Substitutions in a nanobody directed at a DUF1330 domain protein

The target, a DUF1330 domain-containing protein from Betaproteobacteria: MSAYLVALITVTNQEKFLEYATLSAATAERYGAKFVIRGRDIEVVEGEMPHSRVVILEFKDKNMAKVFFDSPEYAQAKEVRREACDFHAFIVEGVETVRFS

The starting nanobody: QVQLVESVGGLVQPGDSLRLSCAASGPNFDVYGMAWFRQVPGKEREFVSHITYDGRTYYADSVEGRFTISRDSAKRTVYLQMNTLAPEDTAAYYCAAGPVDDPYVTDPKYYLSWGQGTLVTVSS

Co-folded model of the target and the binder:
Amino acid sequence: MSAYLVALITVTNQEKFLEYATLSAATAERYGAKFVIRGRDIEVVEGEMPHSRVVILEFKDKNMAKVFFDSPEYAQAKEVRREACDFHAFIVEGVETVRFS
Amino acid sequence: QVQLVESVGGLVQPGDSLRLSCAASGPNFDVYGMAWFRQVPGKEREFVSHITYDGRTYYADSVEGRFTISRDSAKRTVYLQMNTLAPEDTAAYYCAAGPVDDPYVTDPKYYLSWGQGTLVTVSS
């Protein structure tokens, strides 16, 4: 069952954020993640959305999302991230749509 | 990993046109910006052109008006149409991909993947 790493990001240093984004994208490629959303064009339809970016990565399963997030490659990206943005993330499982068709 | 493969370049005369293509593999083509850089031996890679994931284009001053970058999501391919070629355009041309956008599109360090390069020679 696919799993999704959802990140809610407020960029505080654009140059460092691009360094982070480059490292994290390279790590995502290494661990077989697919970007489902990598958006900056957020249209708020109700309420407040204080974050400037939403990223959703799709993984084969929840274990692979955890392996990615805890990887030594991502640890390098985390060091750059400390000065780049406010970062909030969580992992959720998707639904199995095949069973309903 | 995203992998990039450029088309074969060529030897052309001044004033000629040439079209380069760069085929991308992997699932994340549609979220990356794509670029062309070029390099003459002994010099740093020079920015040529960039196209964002949503189609906005950027050009180095030296090629603006002569070169056109485009992308085709169905074919997962980026193109560089080079018109009015001159001897100073002689270089190895590299396709690049990354999560980069303006104003940082000219900096090679923000590109995570690169093609092997293809030689374009404009005779003098």

The site combined a helical face of the target, running from Leu18 to Arg30, with neighbouring strand and loop residues, including Phe35, Arg38 and Arg40. The nanobody's CDR1 lay against target Glu29 and Phe35, while its CDR3 covered the helix and reached Arg40. Residues are numbered sequentially along each chain, not by an antibody scheme. All structures and effects on binding were computed, not measured. Each variant was compared with the parent sequence, meaning the best design at that point.

N28G, in CDR1, was predicted to be severely damaging. Asn28 had hydrogen-bonded to target Glu29 and the backbone of Ala33 and Phe35, while also resting against Phe35. The glycine variant could not be placed reliably on the target. An amide can both donate and accept hydrogen bonds, and removing it probably released the loop from its anchor.

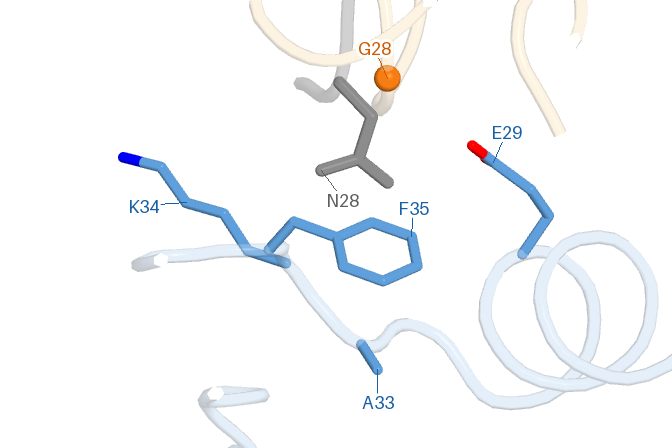
N28G laid onto the parent's pose near Glu29, Ala33, Lys34 and Phe35, with the old side chain gray, the new one orange and target residues blue. Dashes in these pictures mark polar contacts in a single prediction; a bond that most other predictions lack is treated as absent in the text.

R56Q, Y104N and L112K together were also predicted to be very damaging, and gave no dependable pose. The first removed a positive charge near target Arg40, but the others replaced Tyr104, which lay against target Gln14, Glu15 and Leu18, and Leu112, which touched Ala25. Lost hydrophobic contact may have outweighed any relief of repulsion.

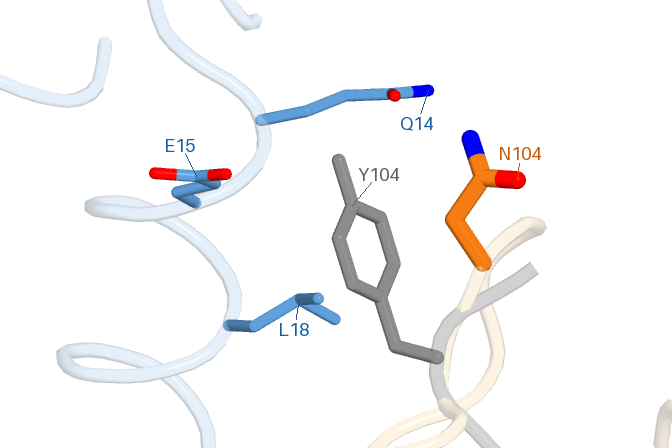
Y104N beside target Gln14, Glu15 and Leu18.

Combining N28R with Y110F was predicted to do severe damage, leaving the binding mode unresolved. Arginine could in principle pair with target Glu29, but seemed too long to reproduce the backbone hydrogen bonds of Asn28. Tyr110, which had covered target Leu18 and Glu19, lost only its hydroxyl, although its share of the effect was not isolated.

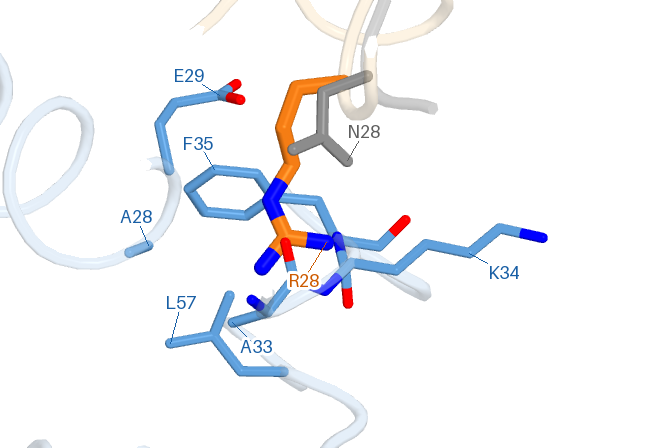
N28R laid onto the parent's pose near target Glu29, Ala33, Lys34 and Phe35.

V31P with Y104T was predicted to be damaging. Pro31 still touched target Phe35 and also met Arg38, but lacked the backbone hydrogen bond that Val31 had made to that arginine. Thr104 reached only Leu18, giving up Gln14 and Glu15. Elsewhere, nanobody Leu112 gained contact with target Thr22 and Ala26, while Pro99 lost Thr22. Either substitution could have been responsible.

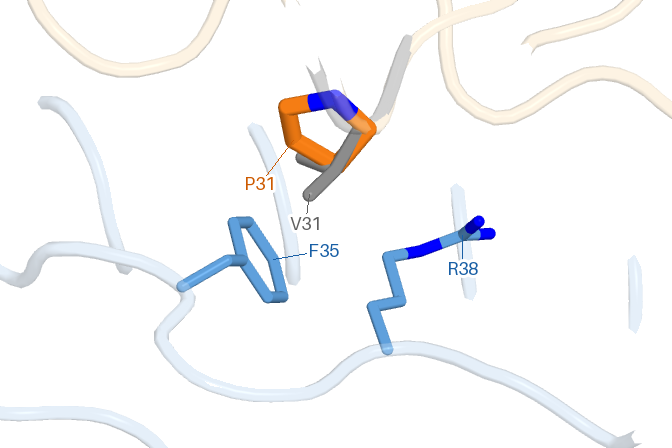
V31P beside target Phe35 and Arg38.

For Y104F with L112D, the prediction was heavily damaging, with no credible complex. Phenylalanine preserved the ring that had lain against target Leu18, whereas aspartate put a charge where Leu112 had met Ala25. A carboxylate would be poorly compensated on that nonpolar patch, making it the likelier cause on chemical grounds.

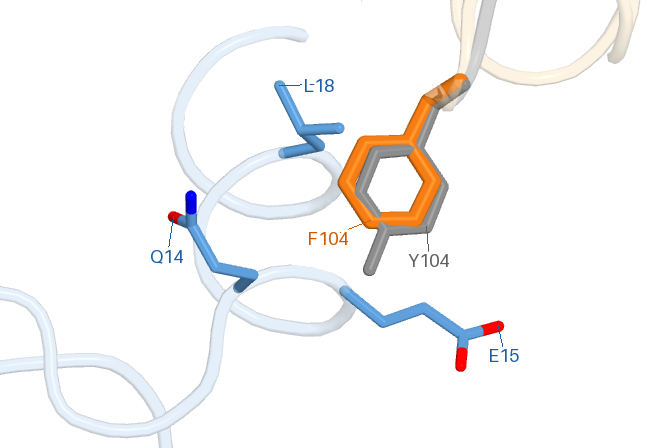
Y104F laid onto the parent's pose near target Gln14, Glu15 and Leu18.

Y104H alone was predicted to be severely damaging. Where tyrosine had contacted target Gln14, Glu15 and Leu18, histidine yielded no trustworthy placement of the nanobody. Its polar ring may have been a poor neighbour for Leu18, though the old contacts hardly explained so large an effect.

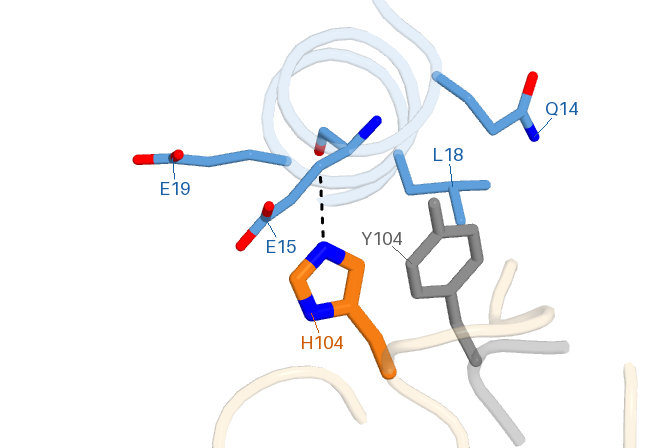
Y104H beside target Gln14, Glu15, Leu18 and Glu19.

L112I was predicted to be advantageous. Leucine had touched only Ala25 of the target helix, whereas isoleucine spanned Thr22, Ala25 and Ala26. The two side chains are isomers, so the gain probably came from shape, with branching nearer the backbone suiting a shallow surface of small residues. This variant became the parent sequence.

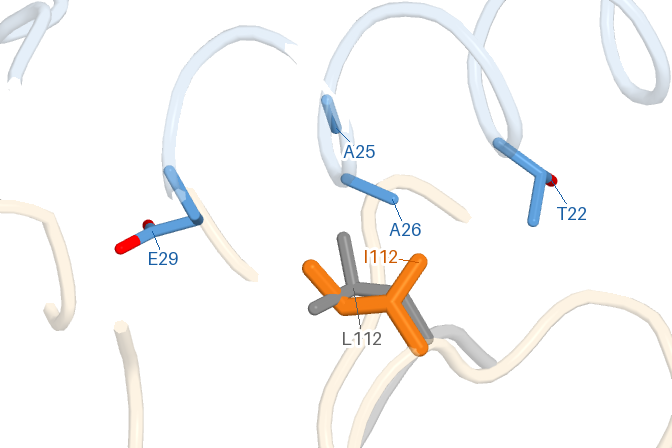
L112I beside target Thr22, Ala25, Ala26 and Glu29.

Y32R, in CDR1, was predicted to be highly damaging, and the model no longer settled on a pose. Tyr32 had both lain against target Glu29 and hydrogen-bonded to it. Arginine offered a complementary charge, but probably could not replace a rigid ring holding a hydroxyl in position, and it may also have been repelled by target Arg38.

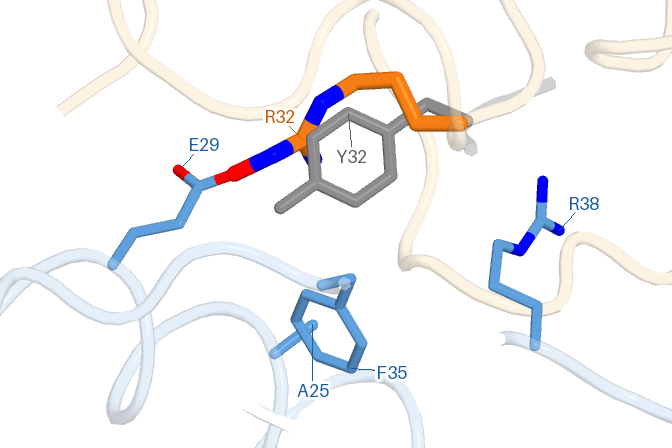
Y32R beside target Ala25, Glu29, Phe35 and Arg38.

With V31L, the predicted effect was severely damaging. Leucine kept valine's contacts with target Phe35 and Arg38 and added a backbone hydrogen bond to Arg38. In CDR3, however, Pro99 lost its backbone hydrogen bond to Arg38, and Tyr110 lost its hydrogen bond to target Glu15. The nanobody may have sat slightly differently, but these changes did not readily account for the size of the penalty.

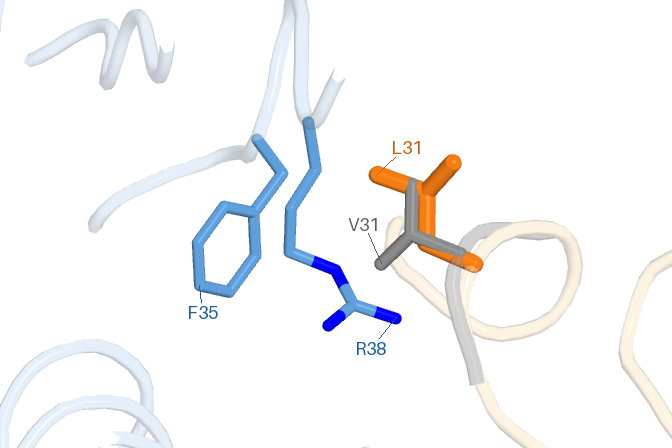
V31L beside target Phe35 and Arg38.

N28M and D101I were jointly predicted to cause major damage, with no reliable pose remaining. Methionine could not supply the hydrogen bonds of Asn28, and isoleucine could not form the salt bridge between Asp101 and target Arg40. Both put hydrophobic side chains opposite polar partners, and their costs could not be separated.

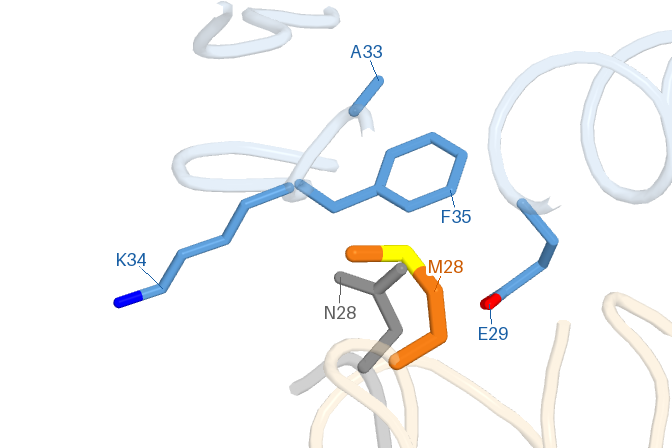
N28M laid onto the parent's pose near target Glu29, Ala33, Lys34 and Phe35.

Y104K with I112A was likewise predicted to be very damaging, and the interface became uncertain. Lysine replaced the ring lying against target Gln14, Glu15 and Leu18, while alanine was presumably too short to bridge Thr22, Ala25 and Ala26 as isoleucine had. Any attraction between the lysine and Glu15 did not rescue the pair.

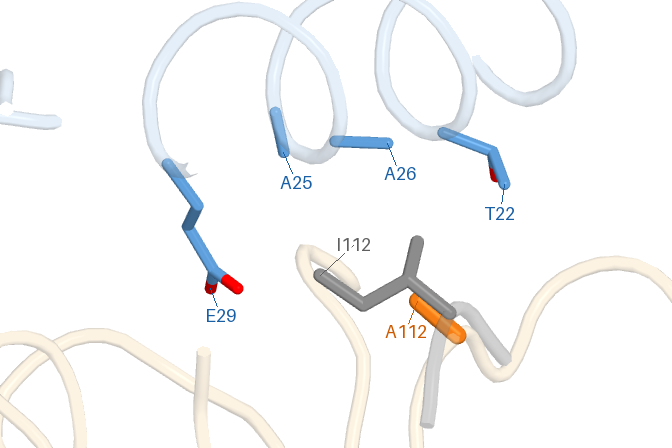
I112A beside target Thr22, Ala25, Ala26 and Glu29.

V31Y with Y53W was predicted to be advantageous. Tyr31 retained the contacts with target Phe35 and Arg38. In CDR2, Tyr53 had only grazed target Arg40 and Asp41, whereas Trp53 settled against Arg38, and a broad indole ring is generally a good partner for arginine. Nanobody Arg56 was no longer close to the like charge of Arg40, although Pro99 lost its hydrogen bond to Arg38 and Asp101 lost some contact with Arg40. Neither substitution could be credited alone, and both entered the parent sequence.

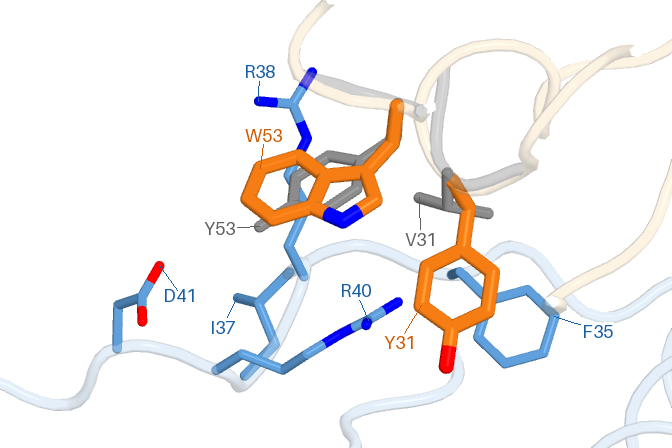
V31Y and Y53W beside target Phe35, Ile37, Arg38, Arg40 and Asp41.

P99L, in CDR3, was predicted to be damaging. Proline had fitted against target Ala21, Thr22 and Ala25. Leucine kept the alanines but lost Thr22, and neighbouring nanobody Val100 came away from target Leu18. The compact proline ring probably both suited the helix surface and helped hold the loop's shape.

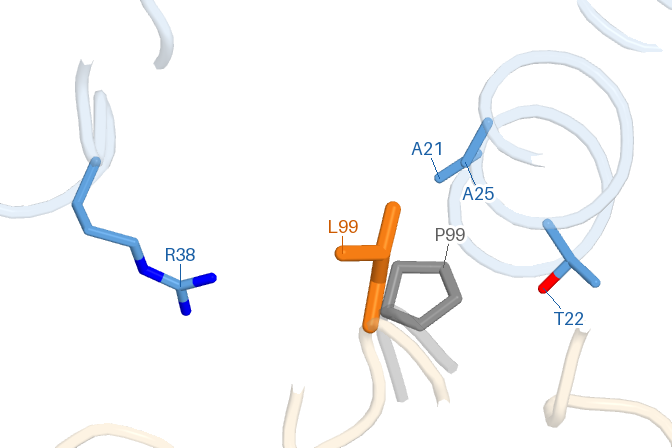
P99L beside target Ala21, Thr22, Ala25 and Arg38.

D30S, Y31V and V100S in combination were predicted to be severely damaging, and no convincing pose emerged. In the parent, the backbone of Asp30 had hydrogen-bonded to target Arg38, Tyr31 had contacted Phe35 and Arg38, and Val100 had touched Leu18. Valine had already served at position 31 in earlier parents, so suspicion fell more on the serines.

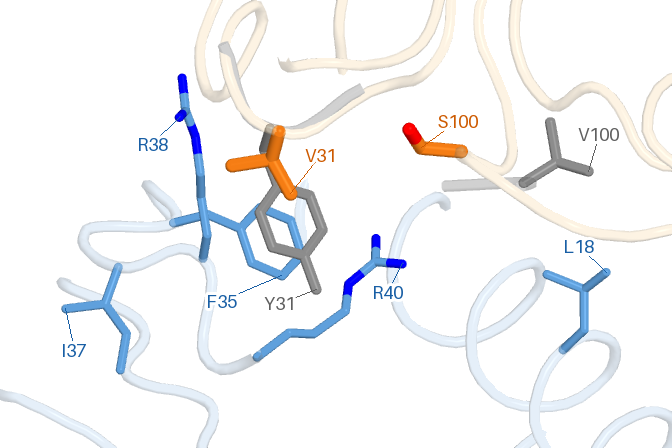
Y31V and V100S laid onto the parent's pose near target Leu18, Phe35, Arg38 and Arg40.

For V100S with V105T, the prediction was again strongly damaging. The nanobody shifted on the target, Ser100 only brushed Arg40 instead of meeting Leu18, and nanobody Tyr104 lost contact with target Glu15. Position 105 made no persistent contact before or after. Making these residues more polar may have weakened the hydrophobic contact with Leu18 or altered the conformation of CDR3.

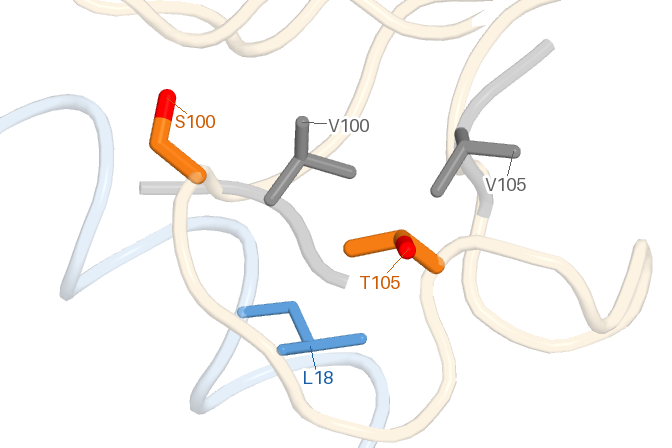
V100S and V105T with target Leu18.

D30T and Y31R were predicted to be severely damaging as a pair, leaving no well-defined complex. Asp30's backbone hydrogen bond to target Arg38 and Tyr31's contacts with Phe35 and Arg38 could no longer be traced. The substitutions removed a negative charge and added a positive one beside Arg38, so repulsion was a plausible explanation.

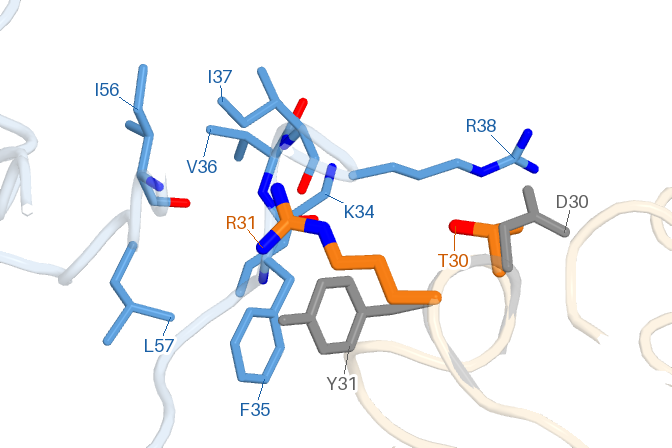
Y31R and D30T laid onto the parent's pose near target Lys34, Phe35, Ile37 and Arg38.

Y31V, Y104A and Y111F together were predicted to be advantageous. Val31 kept the contacts with target Phe35 and Arg38, Ala104 gave up those with Glu15 and Leu18, and position 111 had no lasting contact in either form. The gains lay elsewhere: nanobody Tyr32 met Phe35, Pro99 recovered its backbone hydrogen bond to Arg38, and Asp101 formed a salt bridge with that arginine. In exchange, nanobody Gln1 lost a backbone hydrogen bond to target Glu29, Trp53 left Arg38, and Pro99 left Thr22. The benefit probably came from this resettling, which also showed that a ring at 104 was dispensable in this background. All three substitutions passed into the parent sequence.

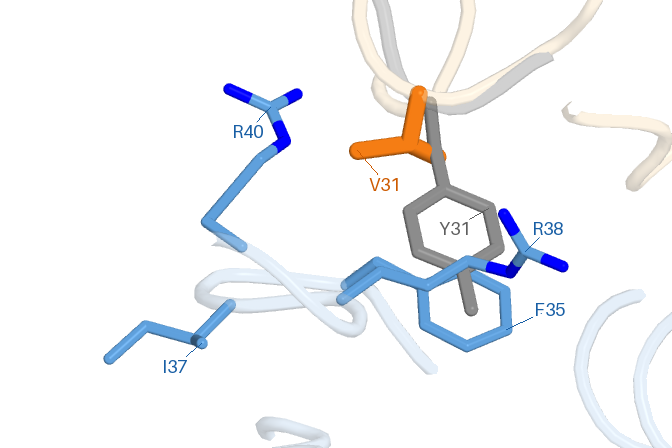
Y31V beside target Phe35, Ile37, Arg38 and Arg40.

D30S with V105T was predicted to be very damaging. Asp30 had made a backbone hydrogen bond to target Arg40, whereas Ser30 bonded to Glu29 in a displaced pose. Val105 had by then come to rest against target Leu18, a contact that threonine did not keep. New contacts formed, including nanobody Trp53 with target Phe35, but Val2 lost its hydrogen bond to Glu29, Pro27 left Lys34, and Asn28 lost its bond to the Ala33 backbone. The new contacts apparently could not make up for dislodging CDR1.

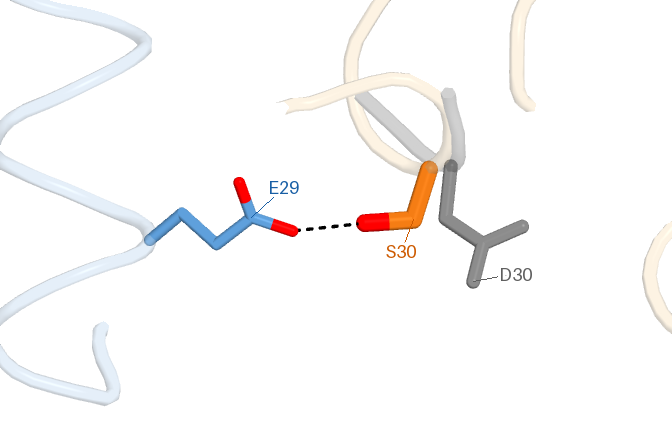
D30S near target Glu29, with the old binder laid onto the new pose.

The best design overall was the one produced by Y31V, Y104A and Y111F. It differed from the start by Y53W, Y104A, Y111F and L112I, with position 31 restored to valine. It had a confidently modelled interface and was predicted to be a large improvement on the starting nanobody.

The final sequence: QVQLVESVGGLVQPGDSLRLSCAASGPNFDVYGMAWFRQVPGKEREFVSHITWDGRTYYADSVEGRFTISRDSAKRTVYLQMNTLAPEDTAAYYCAAGPVDDPAVTDPKYFISWGQGTLVTVSS

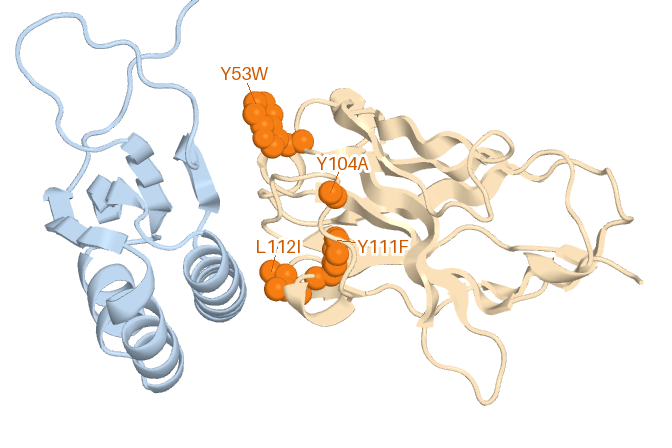
The final complex, with the target pale blue, the nanobody pale orange and side chains that differ from the start as orange spheres.

The predictions favored a binder that met the target's helix with well-fitted hydrophobic side chains: proline at 99 against Ala21 and Ala25, isoleucine at 112 across Thr22, Ala25 and Ala26, and Val105 and Tyr110 over Leu18. Around target Glu29 and Phe35, they favored precise hydrogen bonding from the amide of Asn28 and the hydroxyl of Tyr32, with valine or tyrosine at 31. The basic patch was best served by Asp101, paired in the final model with target Arg38 and Arg53, with the Asp30 backbone and Trp53 engaging Arg40.

The predictions argued against replacing Asn28 or Pro99, placing leucine at 31 or histidine at 104, and introducing arginine into CDR1. They also disfavored charged or very small residues at 112, more polar ones at 100 and 105, and loss of the aspartates at 30 and 101, although that evidence came only from combined substitutions.